Target, an aldehyde-activating protein from Alphaproteobacteria: MSQSETRGGGCLCGKIRYSVPSEPAGVVVCHCEDCQKQTASAFSLIAIYQQADVAVQGECSVFETTGASGSPVQRNFCGNCGSPIYSETHSGREAGLAFLKAGTLDDVSDLAPTAHFWVSSKQPWVQLPEGAVAIPKE

Starting design, a 72-residue minibinder: SIIARNLLEMLRLGKASEEKQEAVLRGMIEEGESPDLVRRQRKAFRDLRRNGMTLEVRRQLYRILHKIYPFQ

Predicted structure:
Amino acid sequence: MSQSETRGGGCLCGKIRYSVPSEPAGVVVCHCEDCQKQTASAFSLIAIYQQADVAVQGECSVFETTGASGSPVQRNFCGNCGSPIYSETHSGREAGLAFLKAGTLDDVSDLAPTAHFWVSSKQPWVQLPEGAVAIPKE
Amino acid sequence: SIIARNLLEMLRLGKASEEKQEAVLRGMIEEGESPDLVRRQRKAFRDLRRNGMTLEVRRQLYRILHKIYPFQ
């Protein structure tokens, strides 16, 4: 890939770096309680990629949970500094997606979310844009 | 994933060719998605063709996508 077609990111300490296509397949926000805890924030900003398009250098630690949907979720993070990097689900779909924690990208200024999920768990002081696509639960 | 790639592209571009719509439906059937979910996807595409990429159509497509690939 040419450098104009990729963007980089990584963990706080620099031990994990990655390269992804410059344009994600989608950018969304998840307001579920697991995302709030995983990111230590009011929500998770997610850049969606095909697993095959995410090139990772360094070794992530993995924490596996059962997500709100009942499917296993593999949460990849830096074992040295704790930065969450991306999640994967193994719900039985063979073509995998990677749900990149967009805050770990070097530049996210152009990656505005287009949909909000789990707004039933949204913190009440978080305001959605007018006319936002908002999905209460699943 | 052909399902996720095409749905997210449609949402990003605000449009979808009939060929890509058919590819999504075929992929869902081949992956064994429930007949109910396939029916909802057909309805969403019918609404897309009739009404365009309205907020309601976007909501339908995102709900189906999330049901297949739960984000977290």

The site is built largely from the target's strands, including Ala25, Ile48, Leu97, Phe99 and Phe117, with Glu23, Thr114, Val133 and Ile135 in neighboring loops. The binder meets it mainly with its first helix, its fourth helix and a short C-terminal tail. Every structure and binding change here is a computational prediction, not an experimental observation. Each mutant is made from, and compared with, the best design so far, called the working design.

The first mutant is Arg12Glu, and the predicted verdict is a severely impaired binder. The binder's Arg12, in the first helix, forms a salt bridge with the target's Glu23. Glutamate would turn that attraction into repulsion, which plausibly explains why the model cannot place the mutant reliably.

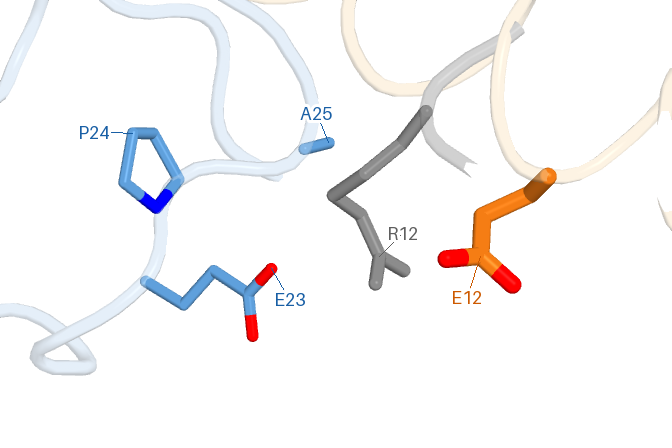
Arg12Glu laid onto the earlier pose, with the old side chain in gray, the new one in orange and the target's Glu23, Pro24 and Ala25 in blue. Throughout, dashed lines are the polar contacts of just the one model drawn; some don't hold up in repeat predictions, and the text doesn't count them.

In the Leu8Lys mutant, the computed interaction is greatly weakened. Leu8, one helical turn away, rests against the target's Ala25 and Ile48. With lysine, no convincing complex emerges, probably because these nonpolar partners offer nothing to compensate a partly buried charge.

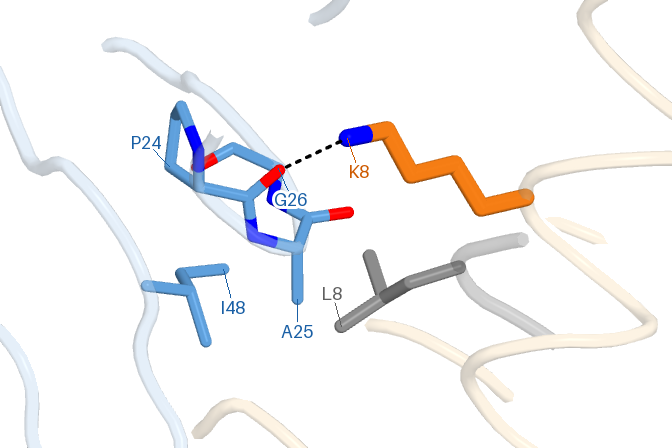
Leu8Lys beside the target's Ala25, Gly26 and Ile48.

With Tyr62Asn, the modelled interaction suffers badly. Tyr62, in the fourth helix, hydrogen-bonds to the target's Thr114 and lies against Ala115, Phe117, Val133 and Ile135. The mutant's placement is uncertain, but asparagine is likely too short and polar to cover that surface.

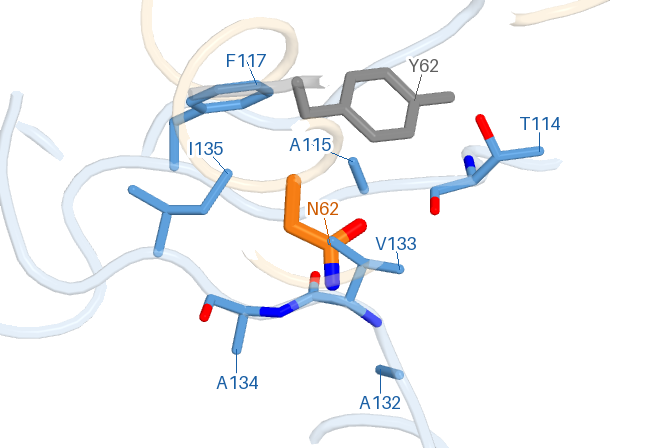
Tyr62Asn laid onto the earlier pose, near the target's Thr114, Ala115, Phe117, Val133 and Ile135.

Following Phe71Ile, predicted affinity increases. In the tail, Phe71 touches the target's Val28, Ile46, Phe99 and Phe117. Isoleucine keeps only the phenylalanine contacts, but its backbone hydrogen-bonds to the target's Trp118, and the binder's Gln72 now reaches the target's Val73 and Trp118. A smaller hydrophobic side chain may let the tail settle better. This becomes the working design.

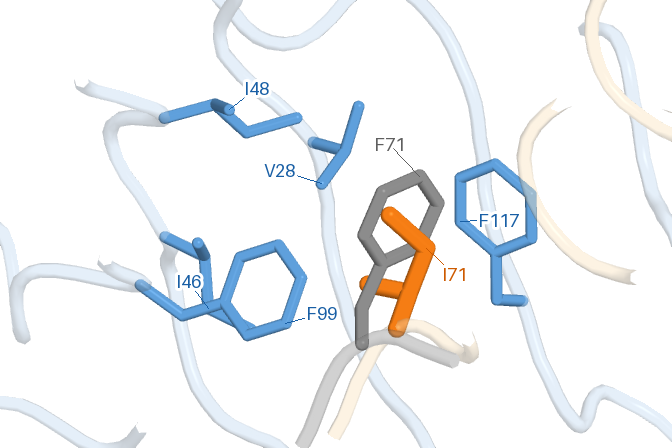
Phe71Ile among the target's Val28, Ile46, Phe99 and Phe117.

The Ile71Glu mutant is expected to lose affinity. The residue leaves the target's Phe99, Phe117 and Trp118 for Gly67, Ser69 and Val73, hydrogen-bonding to Ser69 and the Ala68 backbone. These polar bonds apparently do not repay the loss of hydrophobic packing, so isoleucine stays.

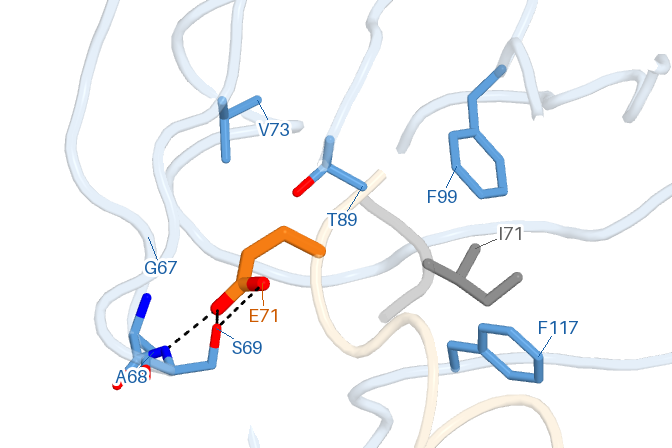
Ile71Glu with the target's Ala68, Ser69, Val73, Phe99 and Phe117.

When Leu55Pro is introduced, predicted binding weakens. Leu55, early in the fourth helix, leans on the target's Gly131 and Val133, which proline only grazes. The binder's Ala4 also loses the target's Leu97. Proline's shorter reach and constrained backbone could both contribute.

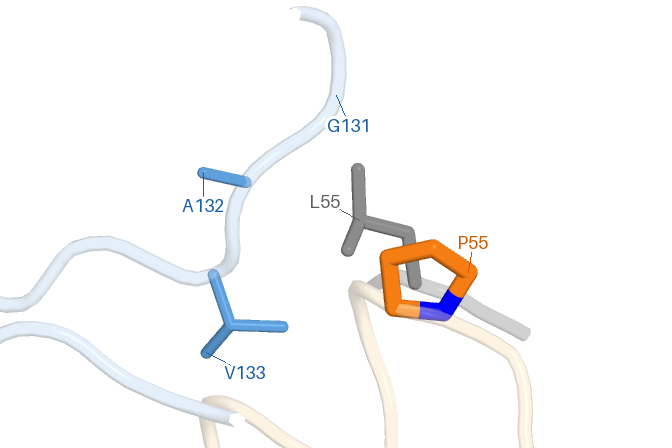
Leu55Pro beside the target's Gly131, Ala132 and Val133.

For Arg12Phe, the computed verdict is an impaired binder. The ring finds the target's Ala25 and Gly26, but the salt bridge to Glu23 is gone. Together with the glutamate mutant, this suggests that positive charge matters here: removing it is costly, and reversing it more so.

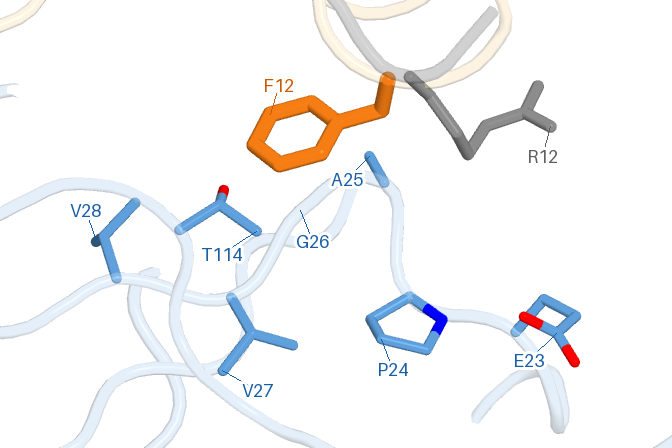
Arg12Phe near the target's Glu23, Ala25 and Gly26.

In the Gln72Leu mutant, the predicted interaction is weakened. The binder's terminal Gln72 touches the target's Gly67, Val73 and Trp118, and hydrogen-bonds to the Ala68 backbone and, through its own backbone, to Ser87. Leucine contacts only the target's Cys32, and the bond from the binder's Ile71 to the target's Trp118 disappears. The amide seems to help position the tail.

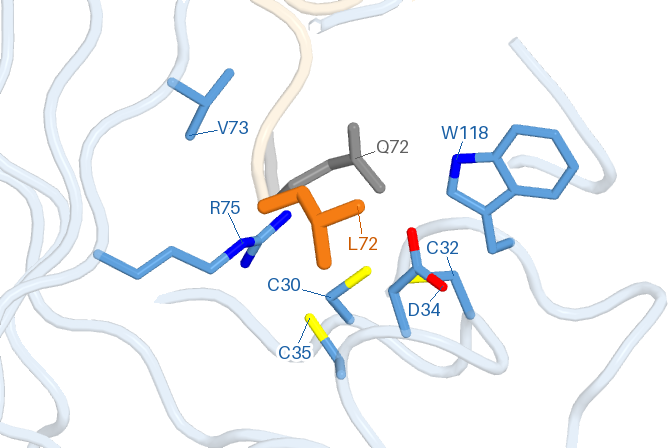
Gln72Leu with the target's Cys32, Val73, Arg75 and Trp118.

With Arg12Tyr + Tyr62Trp + Arg63Pro, the modelled interaction suffers heavily, and no dependable pose is found. The edits remove the salt bridge to the target's Glu23, enlarge the ring that bonds to Thr114, and put a proline inside the fourth helix, where arginine brushes the target's Ile135. Any of them could be harmful, and this mutant cannot separate their effects.

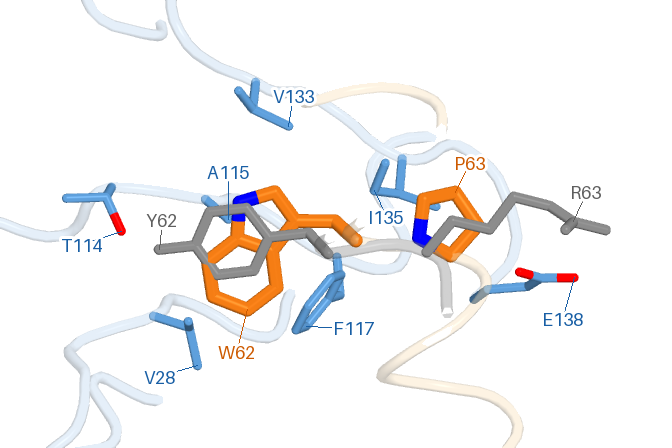
Tyr62Trp and Arg63Pro near the target's Thr114, Phe117, Val133 and Ile135.

Following Pro70Leu, computed affinity increases. Both side chains touch the target's Ser69, so the differences lie elsewhere. The binder's Tyr69 gains a backbone hydrogen bond to the target's Thr89, its Ile71 reaches the target's Ile46, and its Tyr62 sits closer against the target's Thr114. Some contacts go, including the backbone bond to the target's Trp118. Releasing proline's constraint may allow a better overall fit, and the edit joins Phe71Ile in the working design.

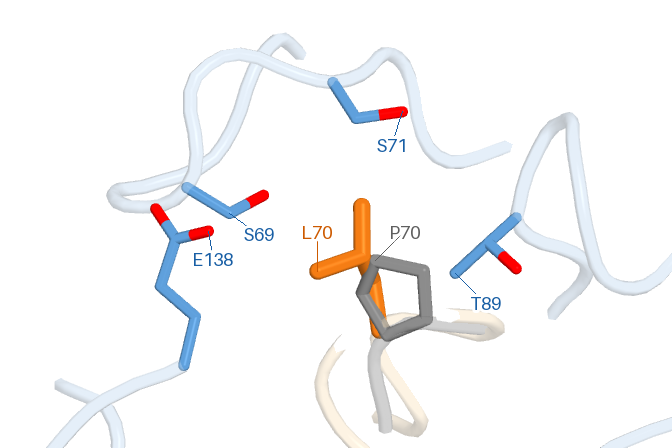
Pro70Leu near the target's Ser69, Ser71 and Thr89.

The Asp47Asn mutant is predicted to lose affinity. Position 47, in the third helix, has no lasting target contact with either side chain. Elsewhere, the binder's Ser1 trades the target's Ala95 for Gln50, and the binder's Ile68 loses its bond to the target's Ser91. The contacts do not reveal how the edit causes this.

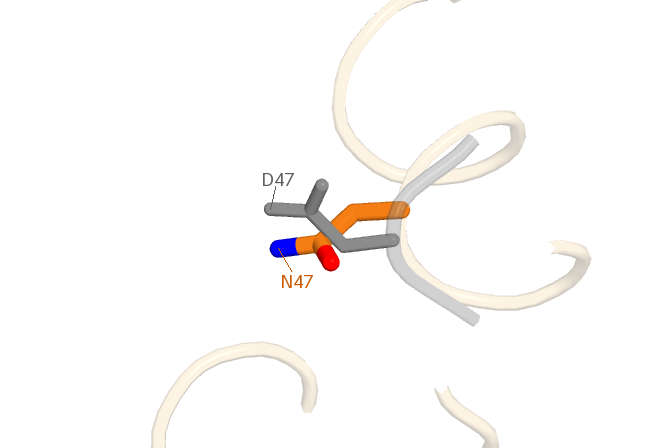
Asp47Asn, with no target residue close enough to draw.

When Arg59Met is introduced, modelled binding is sharply weakened. Arg59, in the fourth helix, lies against the target's Val133. Methionine might seem a natural partner for valine, yet the mutant cannot be positioned with confidence. Arginine may supply something besides packing.

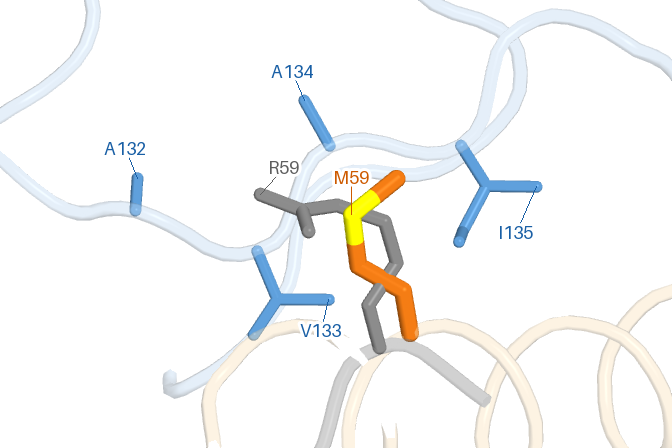
Arg59Met beside the target's Ala132, Val133, Ala134 and Ile135.

For Tyr62Ala, the predicted verdict is a greatly impaired binder. Alanine touches the target's Phe117 and Ile135, but loses Ala115, Val133 and the hydrogen bond to Thr114. The binder's N-terminal end also lets go of the target's Ala95 and Leu97. As with asparagine, a small residue appears unable to replace tyrosine's broad ring and well-placed hydroxyl.

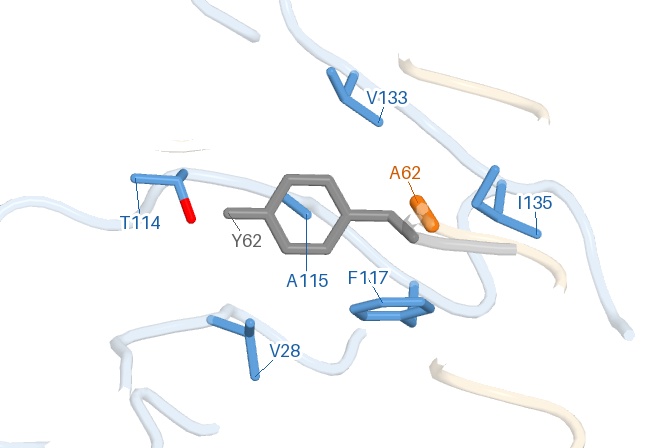
Tyr62Ala with the target's Thr114, Ala115, Phe117, Val133 and Ile135.

In the Ala4Thr mutant, the computed interaction is much weaker. Ala4, in the first helix, sits against the target's Leu97, and threonine yields no trustworthy pose. Its branched, polar side chain may crowd this close contact, and it is also less suited to a helix.

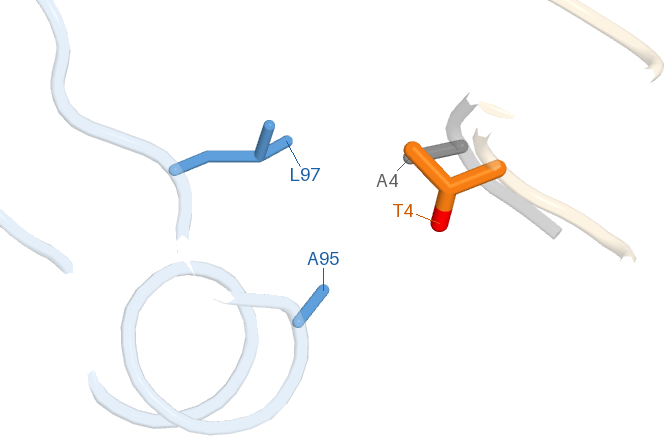
Ala4Thr beside the target's Ala95 and Leu97.

With Tyr69His, the predicted interaction suffers. At the end of the fourth helix, Tyr69 covers the target's Ser91, Ala95 and Leu97 while its backbone bonds to Thr89. Histidine touches only the target's Ser69, and the binder's Ser1 and Ala4 lose their contacts with the target's Ala95 and Leu97. The smaller, more polar ring probably fits this patch poorly.

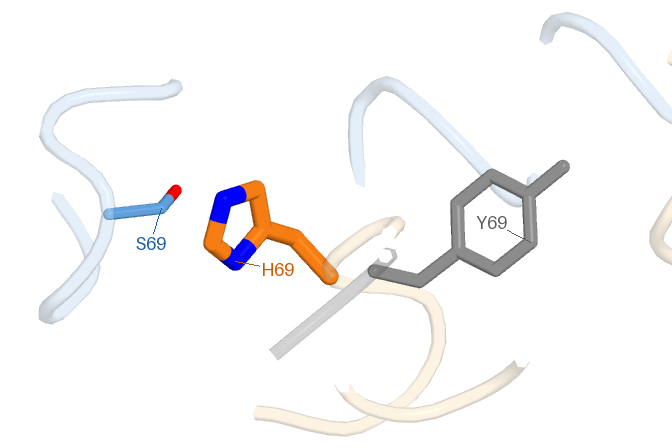
Tyr69His near the target's Ser69, with the old binder laid onto the new pose.

Following Arg59Phe, modelled affinity decreases steeply. The ring keeps arginine's contact with the target's Val133 and adds Ala134 and Ile135. However, the binder's Ile68 and Tyr69 lose the target's Ser91, and its Ile71 loses the target's Ile46. More local packing need not make a better interface. Since methionine also fares badly, arginine's charge or polarity may matter, though the contacts show no partner for it.

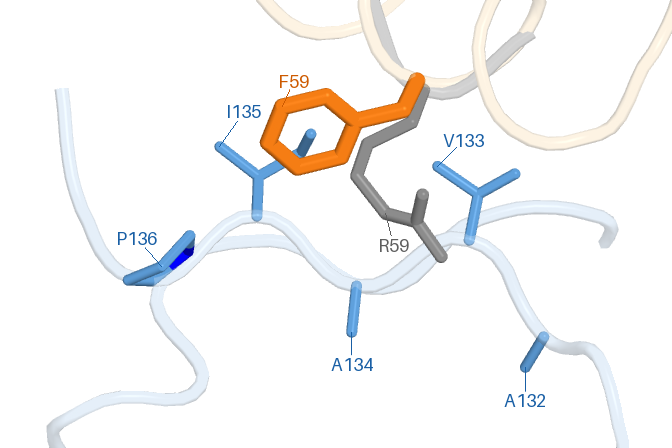
Arg59Phe along the target's Val133, Ala134 and Ile135.

The Ile68Phe mutant is expected to lose a great deal of affinity. Both residues make the same backbone hydrogen bond to the target's Ser91, but the binder's Ala4 and Tyr69 lose the target's Leu97, and its Gln72 loses the target's Cys30. The bulkier ring may disturb how the binder's helices sit together, although the contacts do not establish this.

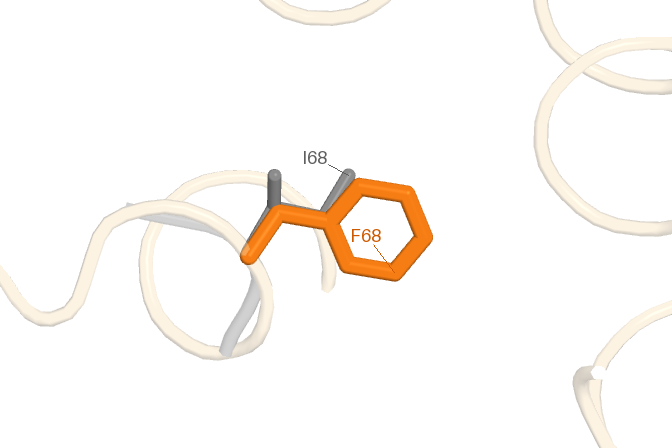
Ile68Phe, with no target residue within drawing range.

When Asn6Tyr + Glu9Gln + Gln41Met is introduced, predicted binding improves. Positions 6 and 9 lie in the first helix and position 41 in the third, and none touches the target consistently before or after. The contacts leave the gain unexplained, and no single edit can be credited. All three are carried forward.

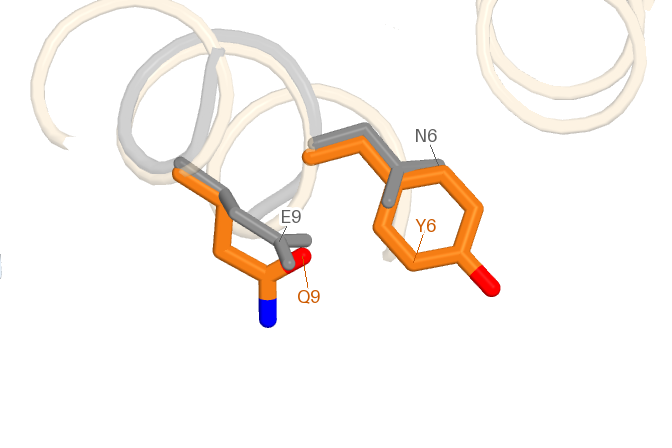
Asn6Tyr and Glu9Gln, with no target residue near enough to show.

That mutant is the best design overall and is predicted to be far better than the start, with a confidently modelled interface. It carries Asn6Tyr + Glu9Gln + Gln41Met + Pro70Leu + Phe71Ile.

Final design: SIIARYLLQMLRLGKASEEKQEAVLRGMIEEGESPDLVRRMRKAFRDLRRNGMTLEVRRQLYRILHKIYLIQ

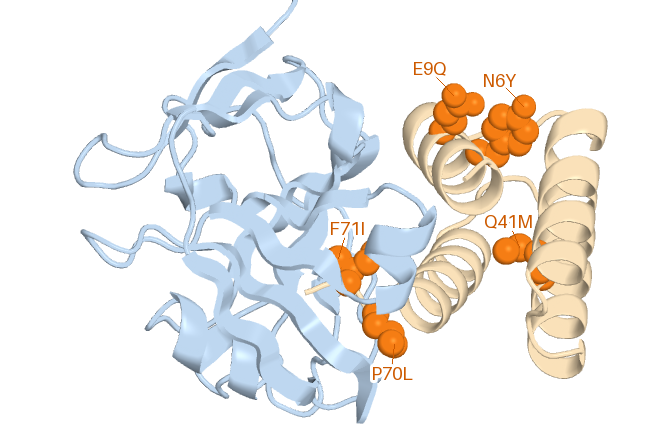
The final complex, with the target in pale blue, the binder in pale orange and the side chains that differ from the start as orange spheres.

For this target, the predictions favor close nonpolar packing supported by well-placed hydrogen bonds. On the binder's first helix, they favor small Ala4 against the target's Leu97 and hydrophobic Leu8 against the target's Ala25 and Ile48. Arginine is preferred at binder position 12, although its salt bridge to the target's Glu23 is not among the final design's steady contacts.

On the fourth helix, they favor Tyr62 spanning the target's Thr114, Ala115, Phe117 and Val133, and Tyr69 covering the target's Ser91, Ala95 and Leu97, with the binder's Leu55, Arg59 and Ile68 retained. In the tail, they favor leucine over proline at 70, a compact hydrophobic residue at 71 against the target's Ile46, Phe99 and Phe117, and polar Gln72, which ends up bonded to the target's Arg75.

The changes they disfavor are charges at binder positions 8 and 71, smaller replacements for the tyrosines at 62 and 69, added bulk at 4 and 68, proline at 55, and hydrophobic substitutes for Arg12, Arg59 and Gln72.